# Designing a nanobody against acyl carrier protein

The target is a bacterial acyl carrier protein, a small, acidic protein that carries growing acyl chains during biosynthesis. Its site combines helical residues, including hydrophobic L40, V43 and L47 and acidic D44, D59 and E60, with loop residues D38, I62, T63 and P64. None of these binders has been made or assayed; all structures and binding effects are computed.

Target sequence: MDRSKLLEQVVDVIADTLSVKKEAINEDTNLVDDIQVDSLDMVDLVLAIEQEFGIEIKDEDITPDIKTIKDVVELLEKYLKI

Starting nanobody: QVQLQESGGGLVQAGGSLRLSCAASGNIFRIYFMGWYRQAPGKERELVAGIFISGTIDYADSVKGRFTISRDNAKNTVYLQMNSLKPEDTAVYYCAVAVLKSLGGRRTKSYWGQGTQVTVSS

This is the structural model for those sequences.
Amino acid sequence: MDRSKLLEQVVDVIADTLSVKKEAINEDTNLVDDIQVDSLDMVDLVLAIEQEFGIEIKDEDITPDIKTIKDVVELLEKYLKI
Amino acid sequence: QVQLQESGGGLVQAGGSLRLSCAASGNIFRIYFMGWYRQAPGKERELVAGIFISGTIDYADSVKGRFTISRDNAKNTVYLQMNSLKPEDTAVYYCAVAVLKSLGGRRTKSYWGQGTQVTVSS
């Protein structure tokens, strides 16, 4: 799976989970500043990513340090070993 | 069914202290987040402080240095120690948790306390 396709899938999951228009988000979008994701939304997003991509995200990665869509993609690349 | 029992709110003079507590009980397999939000009249609800399952703590800038969040994992309880209280801290404070209810379904659900009033007089 190339990165462009992965990014598209991540954007789709985020838009669906947070009820945001996917046309309004891109790789540089800040989850907190631009789409007002709070701590509870972050947990929902992490688990939605787990389910979509069939991975198990470790407790230590479930943190408020994930700030942008790019950060989500990079975390996902780590678990998918790409 | 998850239930949240909040306590510790009330009326206090500026410069005073209060300690909030919130105990989660019921059908809980795992807690991913516990924290406190607040809402003042005419304002949007905002995160005050939270603890993630990772142990990472997030504080609103307006409370850093004055408020301390802690938890007791054995009791599924979160505490908010509020020191050096200001009139601006007046709000209804809500306990919030994100939980996984069962091992077989990896779905979180968020639960909210009924809210407790904190009033800080000048």

Numbering is sequential along each chain, without an antibody numbering scheme. Residues belong to the binder unless assigned to the target. Each design is compared with the parent, the best design so far.

## R30D + Y32D

R30D + Y32D is predicted to bind far more weakly, and no reliable complex emerges. In the parent's CDR1, R30 forms a salt bridge with target D59, while Y32 rests against target V43, L47 and I62. The swaps plausibly put like charges together and force a carboxylate onto a hydrophobic patch, though their effects cannot be separated.

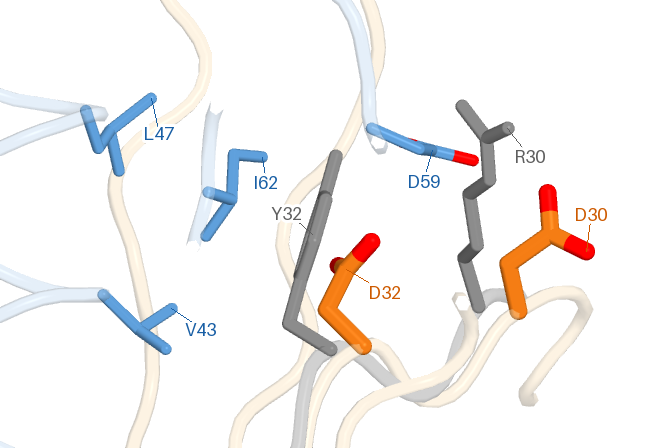
R30D and Y32D beside target V43, L47, D59 and I62, with old side chains gray, new ones orange and target residues blue. These views use one predicted model apiece and draw its polar contacts as dashes; only those that persist from model to model count as bonds in the text.

## T56S + R106K + S110H

The predicted effect of T56S + R106K + S110H is positive. In CDR3, serine 110 only grazes target L40, whereas histidine lies against it and hydrogen-bonds to target D44. K106 trades arginine's salt bridge with target E50 for contact with target Q51, and S56 in CDR2 reaches target T63 as well as P64. Histidine's longer reach is an attractive explanation, but no swap is isolated. This design becomes the parent.

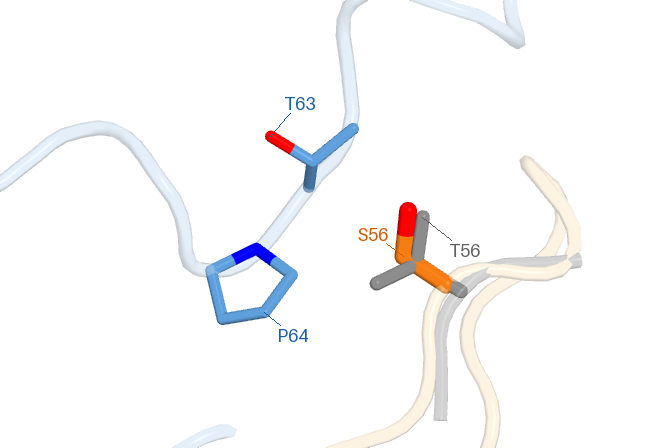
T56S beside target T63 and P64.

## I53Q + D58E + V97W

With I53Q + D58E + V97W, the nanobody is predicted to bind much worse and cannot be placed with confidence. The parent's I53 contacts target D59 and I62, D58 meets target P64, and V97 brushes target L40. Glutamine may suit the nonpolar contact poorly, and tryptophan may be too bulky.

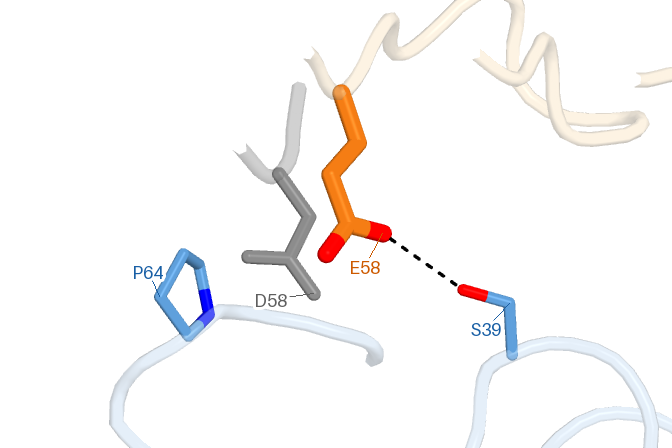
D58E beside target S39 and P64.

## Y32D + S54E + T108S

Y32D + S54E + T108S has a strongly negative predicted effect, leaving the binding geometry uncertain. Aspartate again replaces the tyrosine on the hydrophobic patch. S54 lies against target E60 and hydrogen-bonds to the backbone of target I62, so glutamate there risks repulsion. T108S shrinks a residue that hydrogen-bonds to target D44.

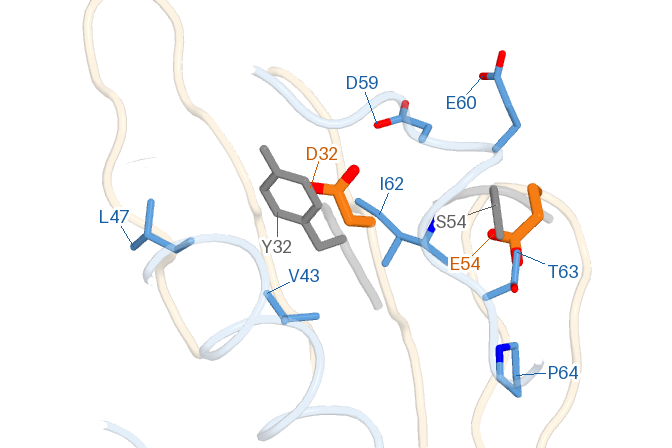
S54E and Y32D near target V43, L47, D59, E60, I62, T63 and P64.

## Y32L

Y32L leaves predicted binding about the same, and the parent stays. Of tyrosine's partners, leucine keeps only target V43. However, F52 gains target I62, A98 gains target V43 and T108 gains target L47. Neighbors appear to compensate, suggesting that a nonpolar side chain can serve here without an aromatic ring.

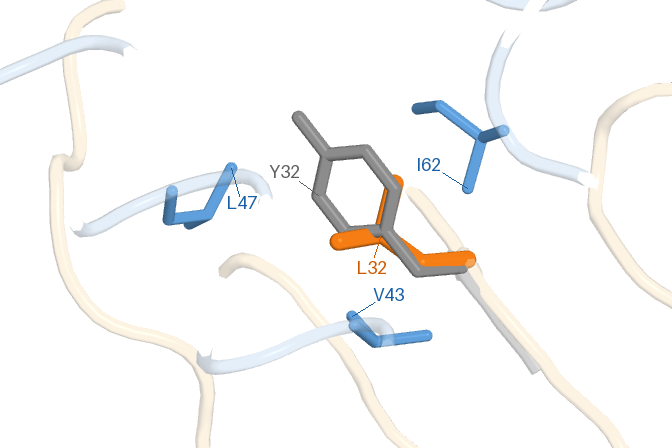
Y32L beside target V43, L47 and I62.

## I53L + R107L

The I53L + R107L design is predicted to bind more weakly. L53 keeps target D59 but loses target I62, and neighboring S54 loses its backbone hydrogen bond. L107 gives up arginine's salt bridge with target D44 and finds no lasting replacement. Either the altered branching in CDR2 or the lost charge could be responsible.

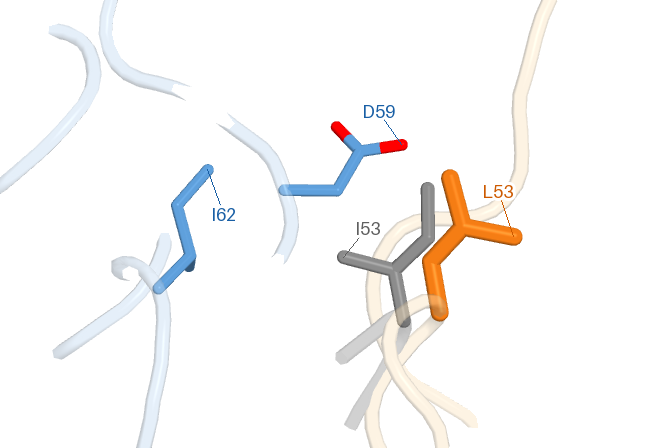
I53L beside target D59 and I62.

## T108A

T108A is predicted to bind more tightly. Alanine surrenders threonine's hydrogen bond to target D44 and only skims target V43, D44 and L47. Meanwhile, F52 gains target M42 and A98 regains target V43, although K106 leaves target Q51. The smaller side chain may let the surrounding surface seat better, outweighing the lost bond. The swap is carried forward.

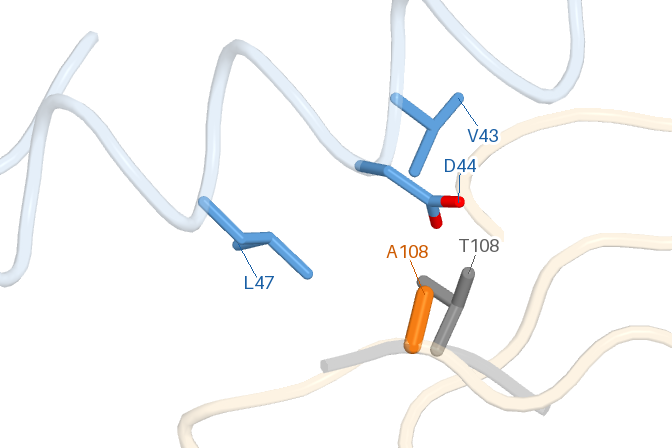
T108A beside target V43, D44 and L47.

## F33Q + F52M + H110L

For F33Q + F52M + H110L, the predicted effect is sharply negative, with no dependable complex. The parent's F33 covers target S39 and L40, while F52 spans target S39, M42, V43, I62 and P64. Replacing both rings with flexible chains probably erodes this packing, and leucine cannot reproduce H110's hydrogen bond to target D44.

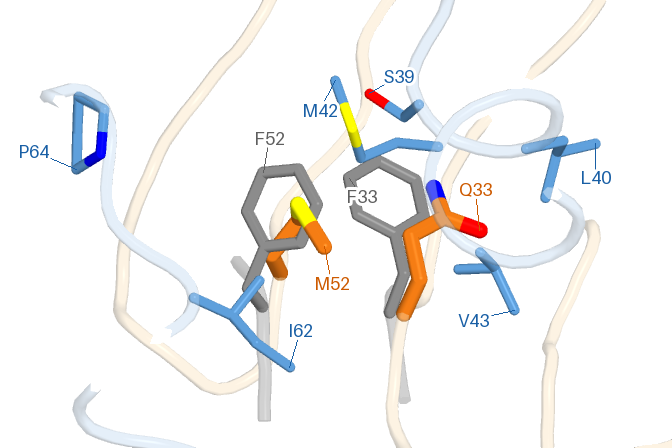
F52M and F33Q near target S39, L40, M42, V43, I62 and P64.

## S56I + I57V

S56I + I57V is predicted to bind worse. I56 meets the same target residues as serine, T63 and P64, while V57 loses isoleucine's faint contact with target P64. These small differences do not clearly explain the decline.

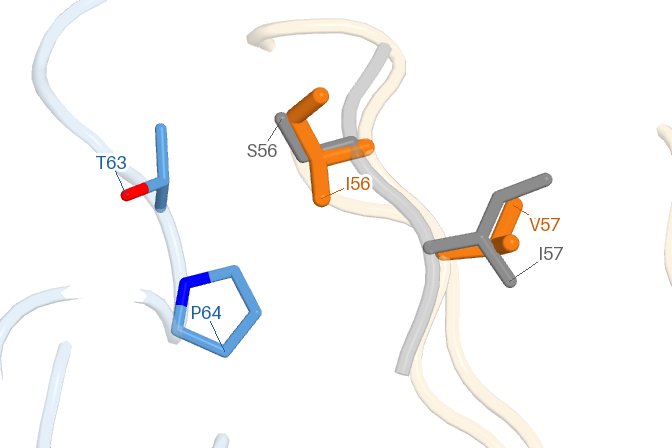
S56I and I57V beside target T63 and P64.

## Y32A + V97Y + R107I

Y32A + V97Y + R107I is predicted to bind far worse, and its position on the target is unresolved. Alanine removes most of the side chain covering target V43, L47 and I62. Tyrosine adds bulk where V97 grazes target L40, and isoleucine removes a charge at the fringe of target L47. Any of these could contribute.

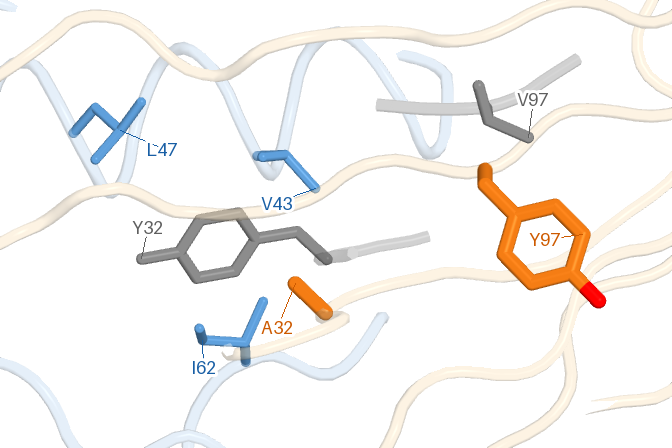
Y32A and V97Y near target V43, L47 and I62.

## F52S + A98S

The predicted effect of F52S + A98S is heavily negative, and no convincing arrangement remains. Both original residues contact target V43, with F52 also bridging to the target's loop. Serine at 52 probably leaves a gap, while serine at 98 brings a hydroxyl to a nonpolar contact.

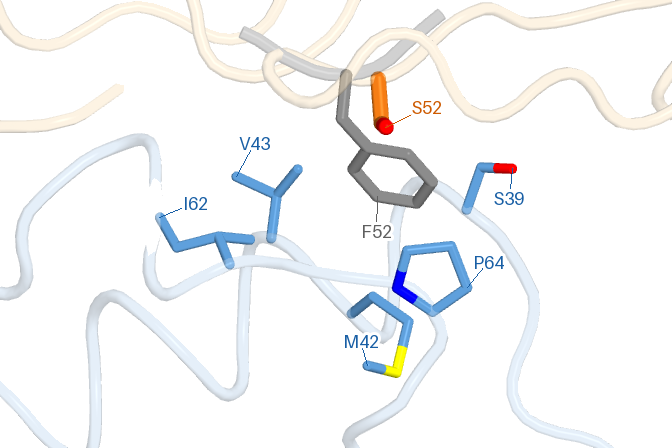
F52S near target S39, M42, V43, I62 and P64.

## F33L + S54R

With F33L + S54R, the design is predicted to bind much more weakly. L33 preserves the contacts with target S39 and L40. R54 meets target D59 but loses serine's contact with target E60 and its backbone hydrogen bond. I53 also leaves target I62, and S56 leaves target P64. Arginine's bulk may displace CDR2, despite its complementary charge.

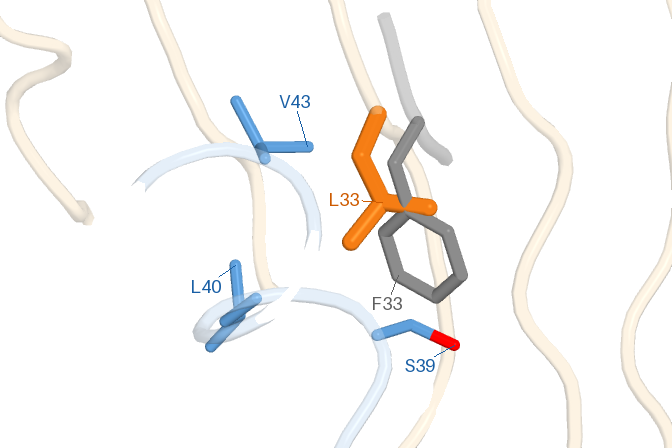
F33L beside target S39, L40 and V43.

## F29Y + F33L

F29Y + F33L is predicted to bind better and becomes the parent. Neither residue at CDR1 position 29 makes a persistent target contact, and L33 again keeps target S39 and L40. Framework L47 gains target S39, and K106 recovers target Q51. Credit cannot be divided, but leucine is tolerated here, which points to S54R as the likelier liability in the previous design.

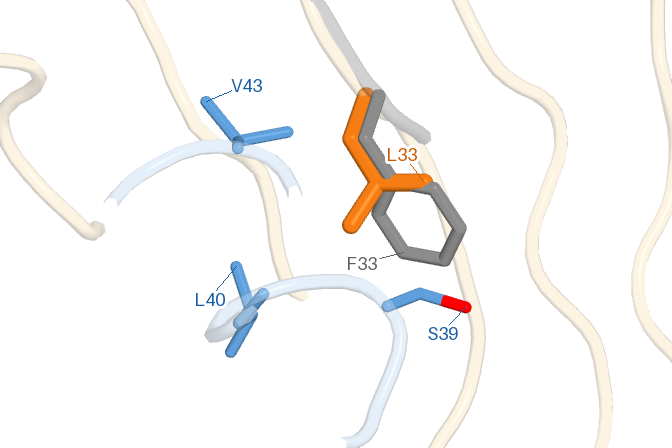
F33L near target S39, L40 and V43.

## L33W + G50I + S56I

L33W + G50I + S56I has a large negative predicted effect and yields no trustworthy complex. All three swaps add bulk: L33 sits against target S39 and L40, G50 just reaches target S39, and S56 meets target T63. Crowding around target S39 is a plausible cause.

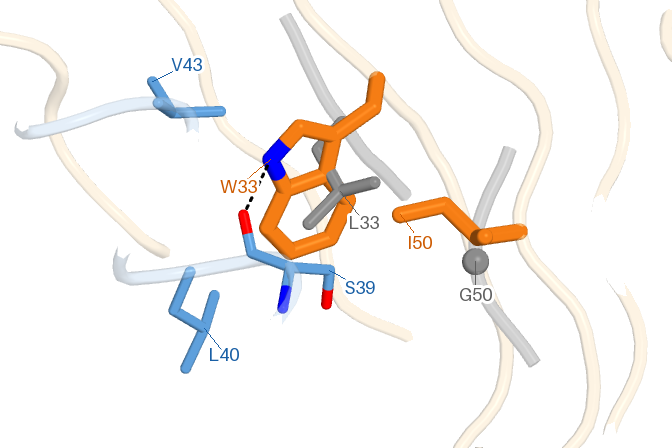
L33W and G50I near target S39, L40 and V43.

## D58T + L100Q

The predicted effect of D58T + L100Q is roughly neutral, so the parent is retained. T58 keeps target P64 but loses aspartate's hydrogen bond to target S39. Q100 drops a marginal contact with target L47, and S56 leaves target T63. New contacts may offset these losses: F52 reaches target I62 and T63, and framework L47 reaches target D38.

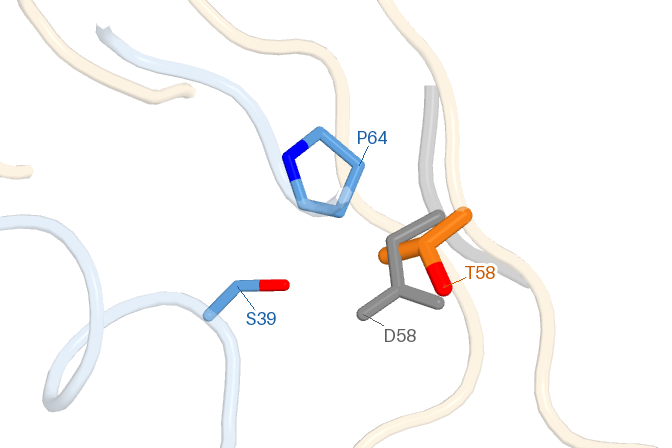
D58T beside target S39 and P64.

## D58E

D58E alone is predicted to bind more weakly. Glutamate keeps both the hydrogen bond to target S39 and the contact with target P64, so contacts do not explain the loss. Its extra methylene may simply fit less comfortably.

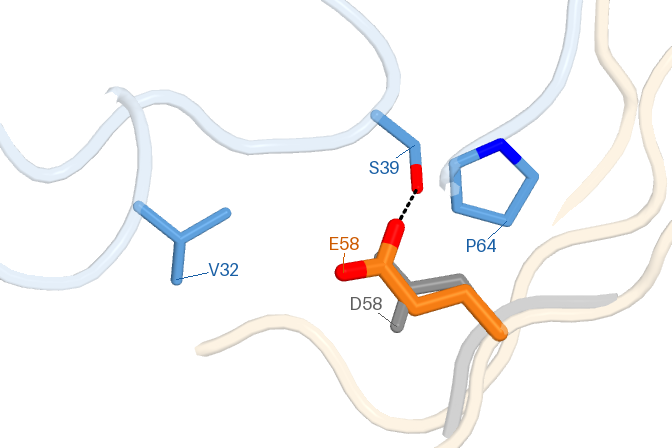
D58E near target V32, S39 and P64.

## I57L

I57L makes little difference to predicted binding and is not adopted. Both side chains only brush target P64, consistent with a peripheral role for this CDR2 position.

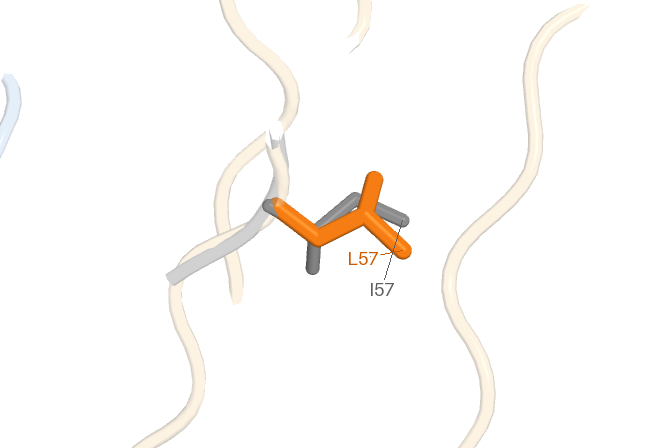
I57L, with no target residue close enough to be drawn.

## F29Y + F33L + T56S + R106K + T108A + S110H

The best design carries these swaps and is predicted to bind far better than the starting nanobody, with a confidently modelled interface.

Final nanobody: QVQLQESGGGLVQAGGSLRLSCAASGNIYRIYLMGWYRQAPGKERELVAGIFISGSIDYADSVKGRFTISRDNAKNTVYLQMNSLKPEDTAVYYCAVAVLKSLGGKRAKHYWGQGTQVTVSS

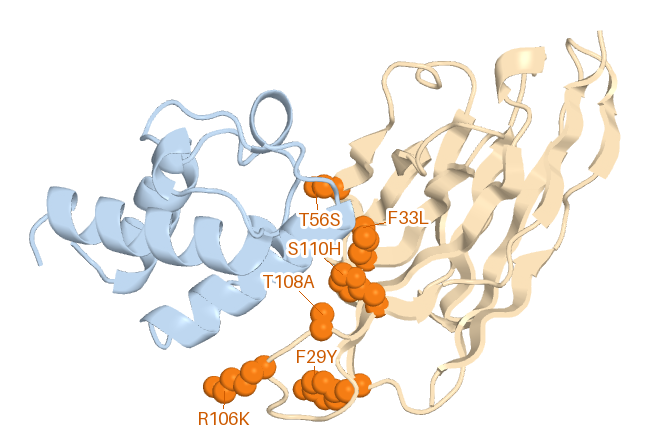
The final complex, with the target pale blue, the binder pale orange and side chains that differ from the start as orange spheres.

The predictions favor nonpolar coverage of target L40, V43 and L47. F52 bridges helix and loop, position 32 accepts tyrosine or leucine, and position 33 accepts leucine or phenylalanine. Framework Y37 and W112 also cover target L40. Small side chains suit positions 98 and 108, and alanine outperforms threonine at 108.

Around this core, the favored design keeps R30 paired with target D59, Y37 hydrogen-bonded to target D38, and H110 to target D44. I53 and a compact S54 hold the target's I62 region, and aspartate is preferred over glutamate at 58.

The predictions discourage aspartate or alanine at 32, replacing F52, long charged residues at 54, and added bulk at 33, 50, 56 or 97, although these warnings all come from combined swaps. Even on this acidic target, close fit appears to matter more than added positive charge.